The target was the CBM21 domain of rabbit protein phosphatase 1 regulatory subunit 3A.

Target sequence: QLQVQKAMLESTEYVPGSTSMKGIIRVLNISFEKLVYVRMSLDDWQTHYDILAEYVPNSCDGETDQFSFKISLVPPYQKDGSKVEFCIRYETSVGTFWSNNNGTNYTLV

Starting nanobody, numbered sequentially along the chain: QLQLVESGGGLVQAGGSMRLSCAASRNIDKMIVGWHRQAPGKQRELVAKIDGGKGYYADSVKGRFTISRDNTKNTVYLQMNSLKVEDTAVYYCAAGNYTSKKAYWGQGTQVTVSS

All structures and binding outcomes described here were computed predictions, not measurements.

## Variant 1: positions 56 and 101

Tyr56Ile in CDR2 and Lys101Tyr in CDR3 together reduced predicted binding. Tyr56 had hydrogen-bonded to the backbone of target Asn58 and rested on Cys60, while Lys101 had lain against target Leu35 and Glu91. The variant could not be placed reliably on the target, so neither mutation could be singled out. The starting nanobody remained the working design.

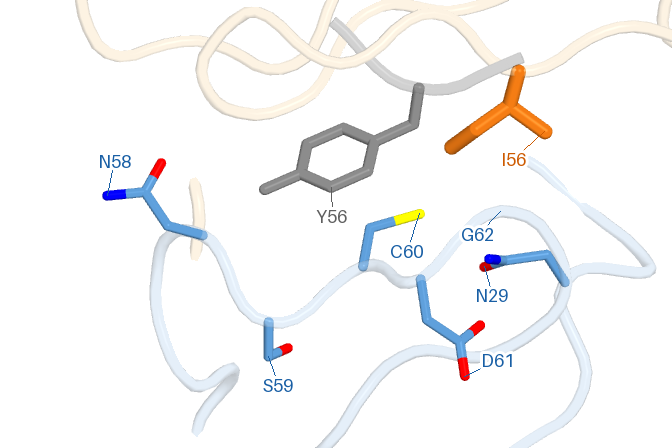
Tyr56Ile, with the old side chain in gray, the new one in orange, and target Asn29 and Asn58 to Gly62 in blue. Dashes in these pictures mark polar contacts in a single prediction; a bond that most other predictions lack is treated as absent in the text.

## Variant 2: position 96

With Gly96Ile in CDR3, predicted affinity was much higher. Glycine had only grazed target Phe32, whereas isoleucine packed against both Phe32 and Glu33, probably filling a gap beside the aromatic ring with nonpolar surface.

The binder also shifted. Its Leu46 and Lys49 reached target Phe32 and its Gly52 backbone hydrogen-bonded to Asn58, while some packing against target Asn58 and Cys60 was lost. Gly96Ile was carried forward.

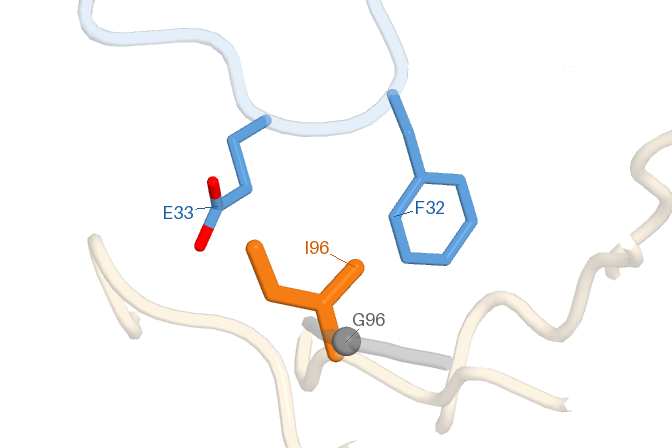
Gly96Ile with target Phe32 and Glu33.

## Variant 3: position 54

Lys54Arg in CDR2 left predicted binding essentially unchanged. Lysine had leaned on target Asp61. Arginine kept that contact, hydrogen-bonded to the Asp61 backbone and reached Gly62, while binder Lys101 lost touch with target Leu35. The added contacts brought no net benefit, and the working design kept lysine.

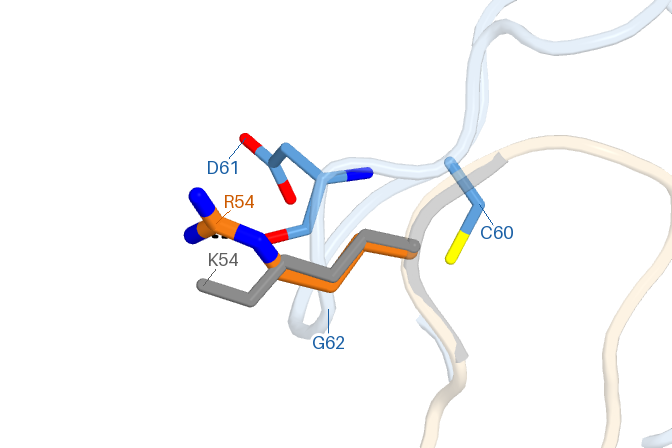
Lys54Arg with target Cys60, Asp61 and Gly62.

## Variant 4: positions 56 and 96

Tyr56Met with Ile96Leu made predicted binding much weaker. Tyr56 had by now settled against target Asn29 and Gly62, but methionine lay on Cys60 and Asp61 instead, and neighboring CDR2 contacts rearranged. Leucine still met target Phe32 and Glu33, although binder Leu46 lost Phe32. Either the missing aromatic ring or the different branching at position 96 may have spoiled the fit. Neither mutation was kept.

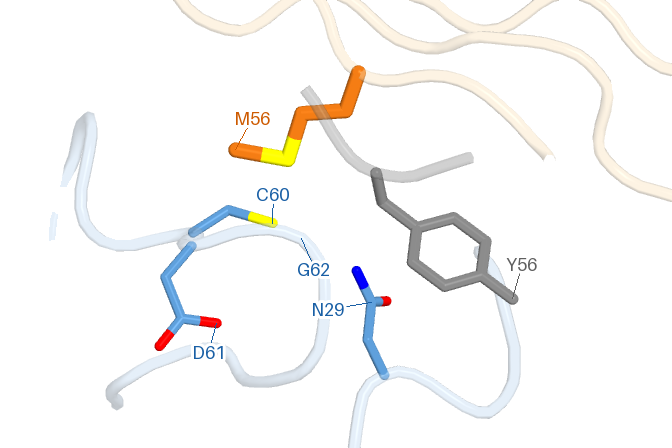
Tyr56Met with target Asn29, Cys60, Asp61 and Gly62.

## Variant 5: position 31

Met31Tyr in CDR1 was predicted to be harmful. Neither side chain made steady contact with the target, so the effect was presumably indirect. Binder Leu46 and Lys49 left target Phe32, and the Gly52 backbone bond to target Asn58 disappeared. New packing along target Pro57, Asn58 and Cys60 apparently did not compensate, and methionine stayed.

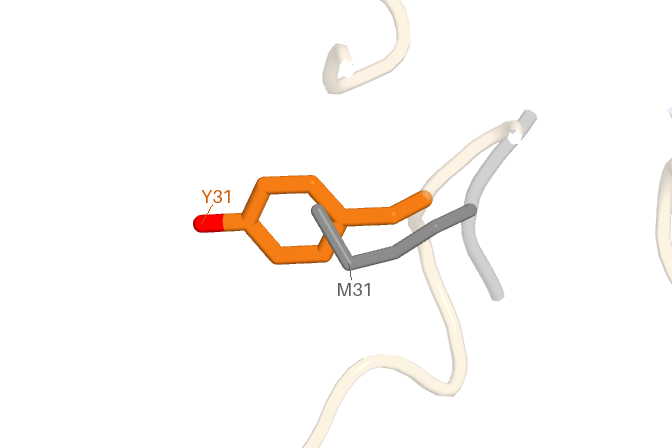
Met31Tyr, with no target residue near enough to be drawn.

## Variant 6: positions 30, 32, 56 and 101

The variant combining Lys30Asp, Ile32Val, Tyr56Phe and Lys101Arg was much less likely to bind, by the model. Lys30 had lacked a steady partner, but Ile32 had touched target Phe32 and Tyr55, Tyr56 had met target Asn29 and Gly62, and Lys101 had lain on target Leu35. Shortening Ile32 may have loosened its fit against the aromatic pair, but no dependable complex emerged to show this. The set was discarded.

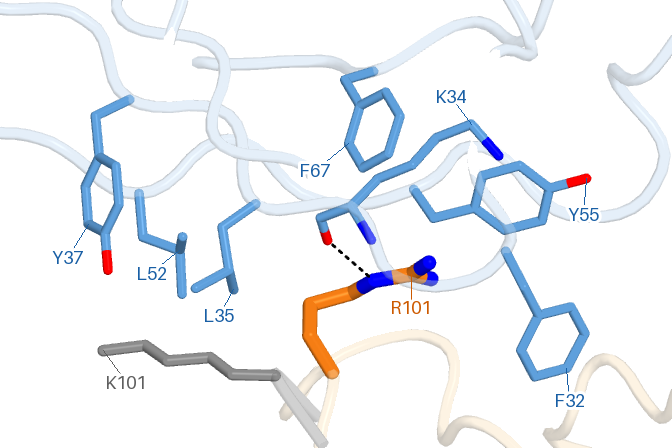
Lys101Arg with nearby target residues, including Phe32, Lys34, Leu35 and Tyr55.

## Variant 7: positions 54 and 102

Pairing Lys54Arg with Lys102Asn greatly reduced predicted binding. Lys54 had rested on target Asp61, and Lys102 in CDR3 had only brushed target Glu33. Since Lys54Arg alone had appeared harmless, the cause was probably Lys102Asn or the combination. Removing a positive charge near Glu33 could have mattered, though the variant's placement was too uncertain to tell. Both lysines stayed.

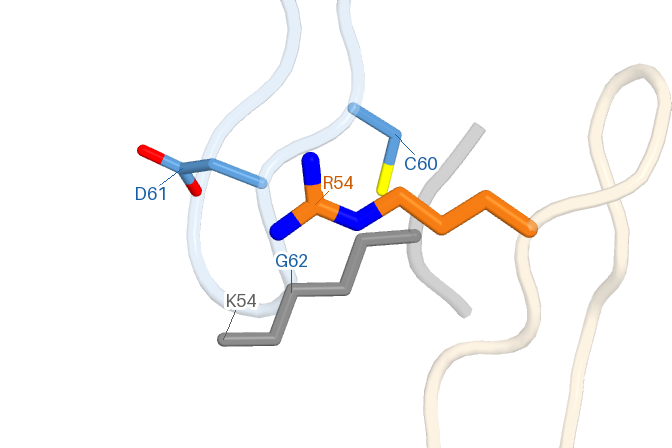
Lys54Arg beside target Cys60, Asp61 and Gly62.

## Variant 8: positions 32 and 53

After Ile32Met in CDR1 and Gly53His in CDR2, predicted affinity was much lower. Ile32 had sat against target Phe32 and Tyr55, and Gly53 had scarcely reached target Asn58. A flexible methionine might have fitted the rings less well, or histidine might have strained the loop, but no reliable arrangement was found to distinguish these ideas. The working design stood.

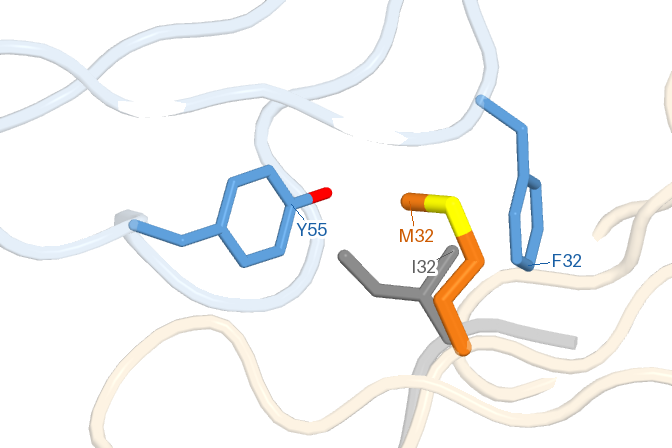
Ile32Met with target Phe32 and Tyr55.

## Variant 9: positions 33 and 100

Val33Met in CDR1 and Ser100Leu in CDR3 improved predicted binding. Serine had made no lasting contact. Leucine nestled against target Lys34, Tyr55 and Phe67, and its backbone hydrogen-bonded to that of Lys34. Two aromatic rings and a lysine's hydrocarbon stem offered suitable surroundings for an aliphatic side chain.

Position 33 only skimmed target Phe32 before and after, so leucine was the likelier contributor, although it was not tested alone. In CDR2, Lys54 left target Asp61 and bonded to the Asn58 backbone. Both mutations entered the working design.

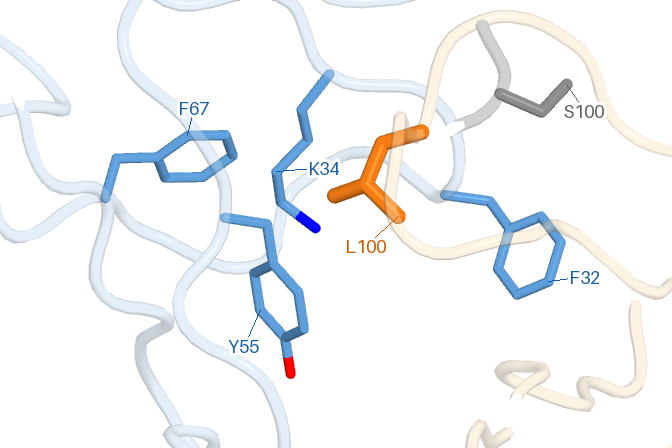
Ser100Leu with target Phe32, Lys34, Tyr55 and Phe67, the old binder superimposed on the new pose.

## Variant 10: positions 54 and 56

Lys54Arg and Tyr56Phe together gave much weaker predicted binding. Lys54 had hydrogen-bonded to the target backbone at Asn58, and Tyr56 at Asn29. Altering both neighboring polar contacts may have unsettled CDR2, conservative though each exchange was, but no trustworthy complex was obtained. Neither mutation was adopted.

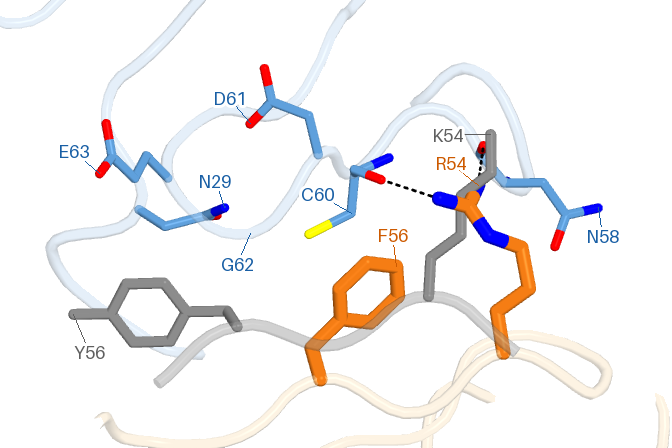
Tyr56Phe and Lys54Arg with target Asn29, Asn58 and Cys60 to Glu63.

## Variant 11: positions 32, 55, 95 and 103

Ile32Asp, Gly55Gln, Ala95Leu and Ala103His were jointly predicted to be very harmful. Ile32 and Ala103 had both packed against target Phe32, with Ala95 at its fringe, while Gly55 had lain near target Cys60 and Gly62. A charge and two bulkier side chains plausibly disrupted the fit around Phe32, though the new contacts could not be established. All were dropped.

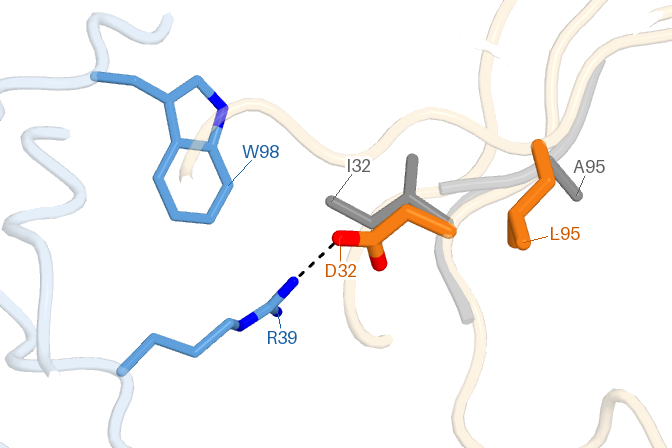
Ile32Asp and Ala95Leu with target Arg39 and Trp98, the old binder superimposed on the new pose.

## Variant 12: position 103

Ala103Thr in CDR3 was predicted to be harmless, with no clear gain. Threonine preserved alanine's contact with target Phe32 and its backbone hydrogen bond to Glu33, and exchanged packing against Glu33 for another hydrogen bond. Elsewhere, CDR2 contacts shuffled and Lys101 lost target Leu35. These changes seemingly balanced, and alanine remained.

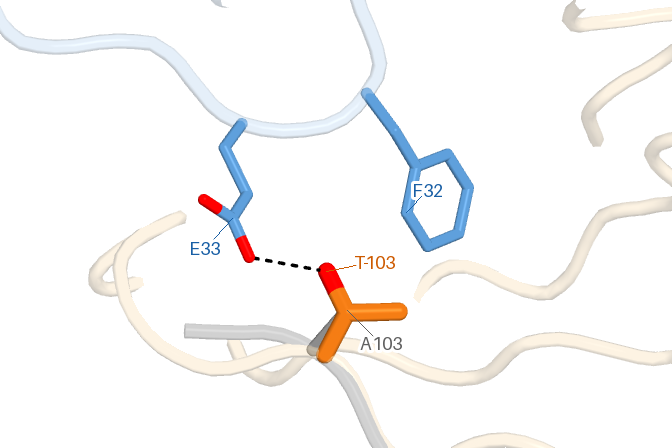
Ala103Thr with target Phe32 and Glu33.

## Variant 13: positions 55, 56, 101 and 103

With Gly55Thr, Tyr56Phe, Lys101Arg and Ala103Ser, predicted binding was stronger. Serine kept alanine's packing against target Phe32 and Glu33 and hydrogen-bonded to Glu33, a carboxylate well suited to a small hydroxyl donor. Phe56 stayed on target Asn29 but lost tyrosine's hydrogen bond and its contact with Gly62. Arg101 still lay on target Leu35, Thr55 remained peripheral, and Lys54 now packed against target Asn58 and Cys60.

No single mutation could take the credit, and all four were carried forward. The earlier setbacks involving Tyr56Phe and Lys101Arg thus appeared to depend on the surrounding sequence.

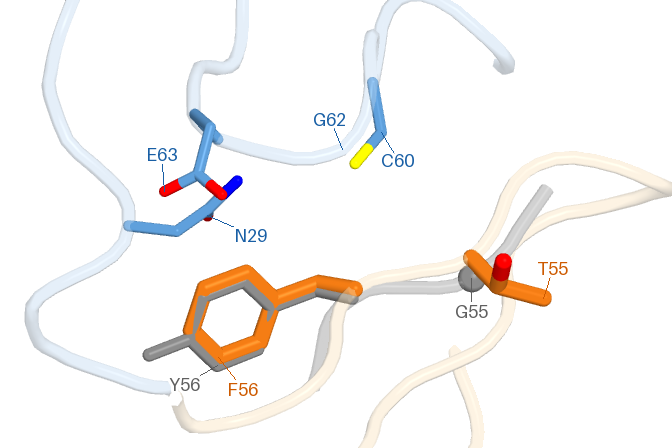
Tyr56Phe and Gly55Thr with target Asn29, Cys60, Gly62 and Glu63.

## Variant 14: position 54

Lys54Ser lowered predicted affinity. Serine retained contact with target Asn58 and Cys60 and even added a hydrogen bond to the Asn58 backbone, so the local contacts did not explain the result. Losing a positive charge near the acidic target loop may have mattered, as may the separation of binder Arg101 from target Leu35. Lysine was retained.

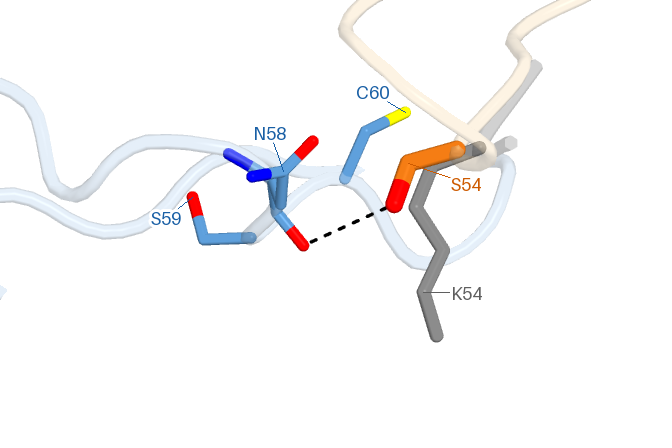
Lys54Ser with target Asn58, Ser59 and Cys60.

## Variant 15: positions 54 and 103

Lys54Ser with Ser103Gly made the nanobody less likely to bind, by the model. Ser54 again bonded to the backbone of target Asn58. Glycine held target Glu33 through a backbone hydrogen bond but no longer packed against it or Phe32. Binder Leu100 and Arg101 also lost target Phe67 and Leu35, respectively. Because Lys54Ser was unfavorable alone, glycine's share was unclear. Neither was kept.

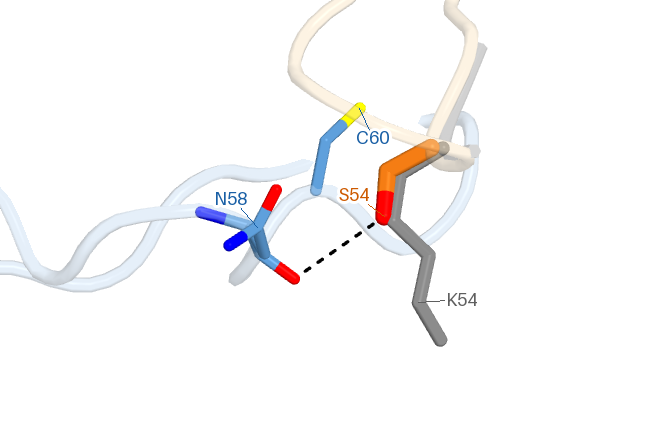
Lys54Ser with target Asn58 and Cys60.

## Variant 16: positions 51 and 56

Asp51Arg and Phe56His, both in CDR2, reduced predicted binding. Asp51 had hydrogen-bonded to target Tyr55 and the Asn58 backbone. The longer, oppositely charged arginine instead formed a salt bridge with target Glu33 in a different binding arrangement, and His56 found no steady partner to replace target Asn29. The new ion pair apparently did not repay these losses, and both mutations were left out.

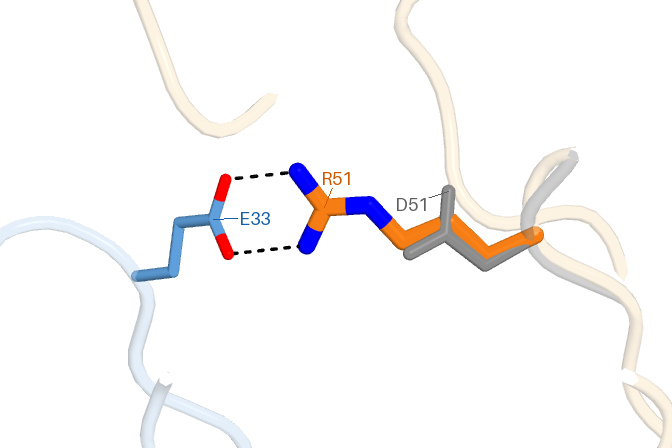
Asp51Arg with target Glu33, the old binder superimposed on the new pose.

## The final design and what the predictions favored

Variant 13 was the best design overall, carrying Val33Met, Gly55Thr, Tyr56Phe, Gly96Ile, Ser100Leu, Lys101Arg and Ala103Ser. Its predicted binding was much stronger than that of the starting nanobody, and its interface was modelled with confidence.

Final sequence: QLQLVESGGGLVQAGGSMRLSCAASRNIDKMIMGWHRQAPGKQRELVAKIDGGKTFYADSVKGRFTISRDNTKNTVYLQMNSLKVEDTAVYYCAAINYTLRKSYWGQGTQVTVSS

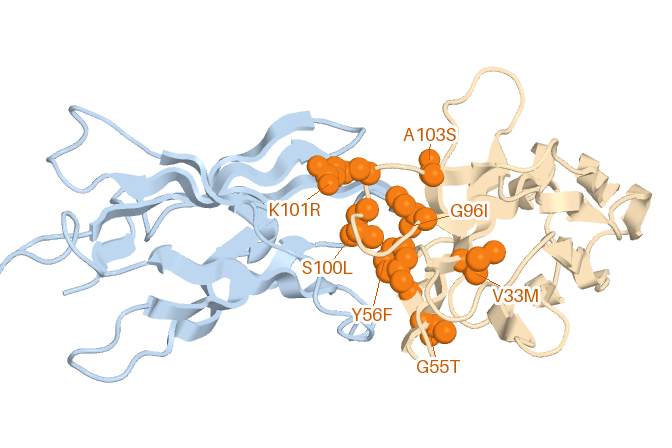
The final complex, with the target in pale blue, the binder in pale orange and side chains that differ from the start as orange spheres.

Above all, the predictions favored close nonpolar packing on the target's aromatic residues. Isoleucine at binder position 96 joined His36, Lys49 and Ala94 around target Phe32. Leucine at 100 covered target Lys34, Tyr55 and Phe67, with binder Ile32 and Tyr98 also meeting Tyr55. Position 103 suited a small side chain, such as alanine, serine or threonine, beside target Phe32 and Glu33.

Along the target's loops, the preferred binder had aspartate at 51 for hydrogen bonding, a long positive side chain at 54, and tyrosine or phenylalanine at 56. The predictions argued against serine at 54 and tyrosine at 31. From combined mutations only, they also discouraged replacing Ile32, Asp51, Ile96 or Lys102, or putting an aliphatic side chain at 56. An added hydrogen bond or salt bridge was not in itself enough to improve predicted binding.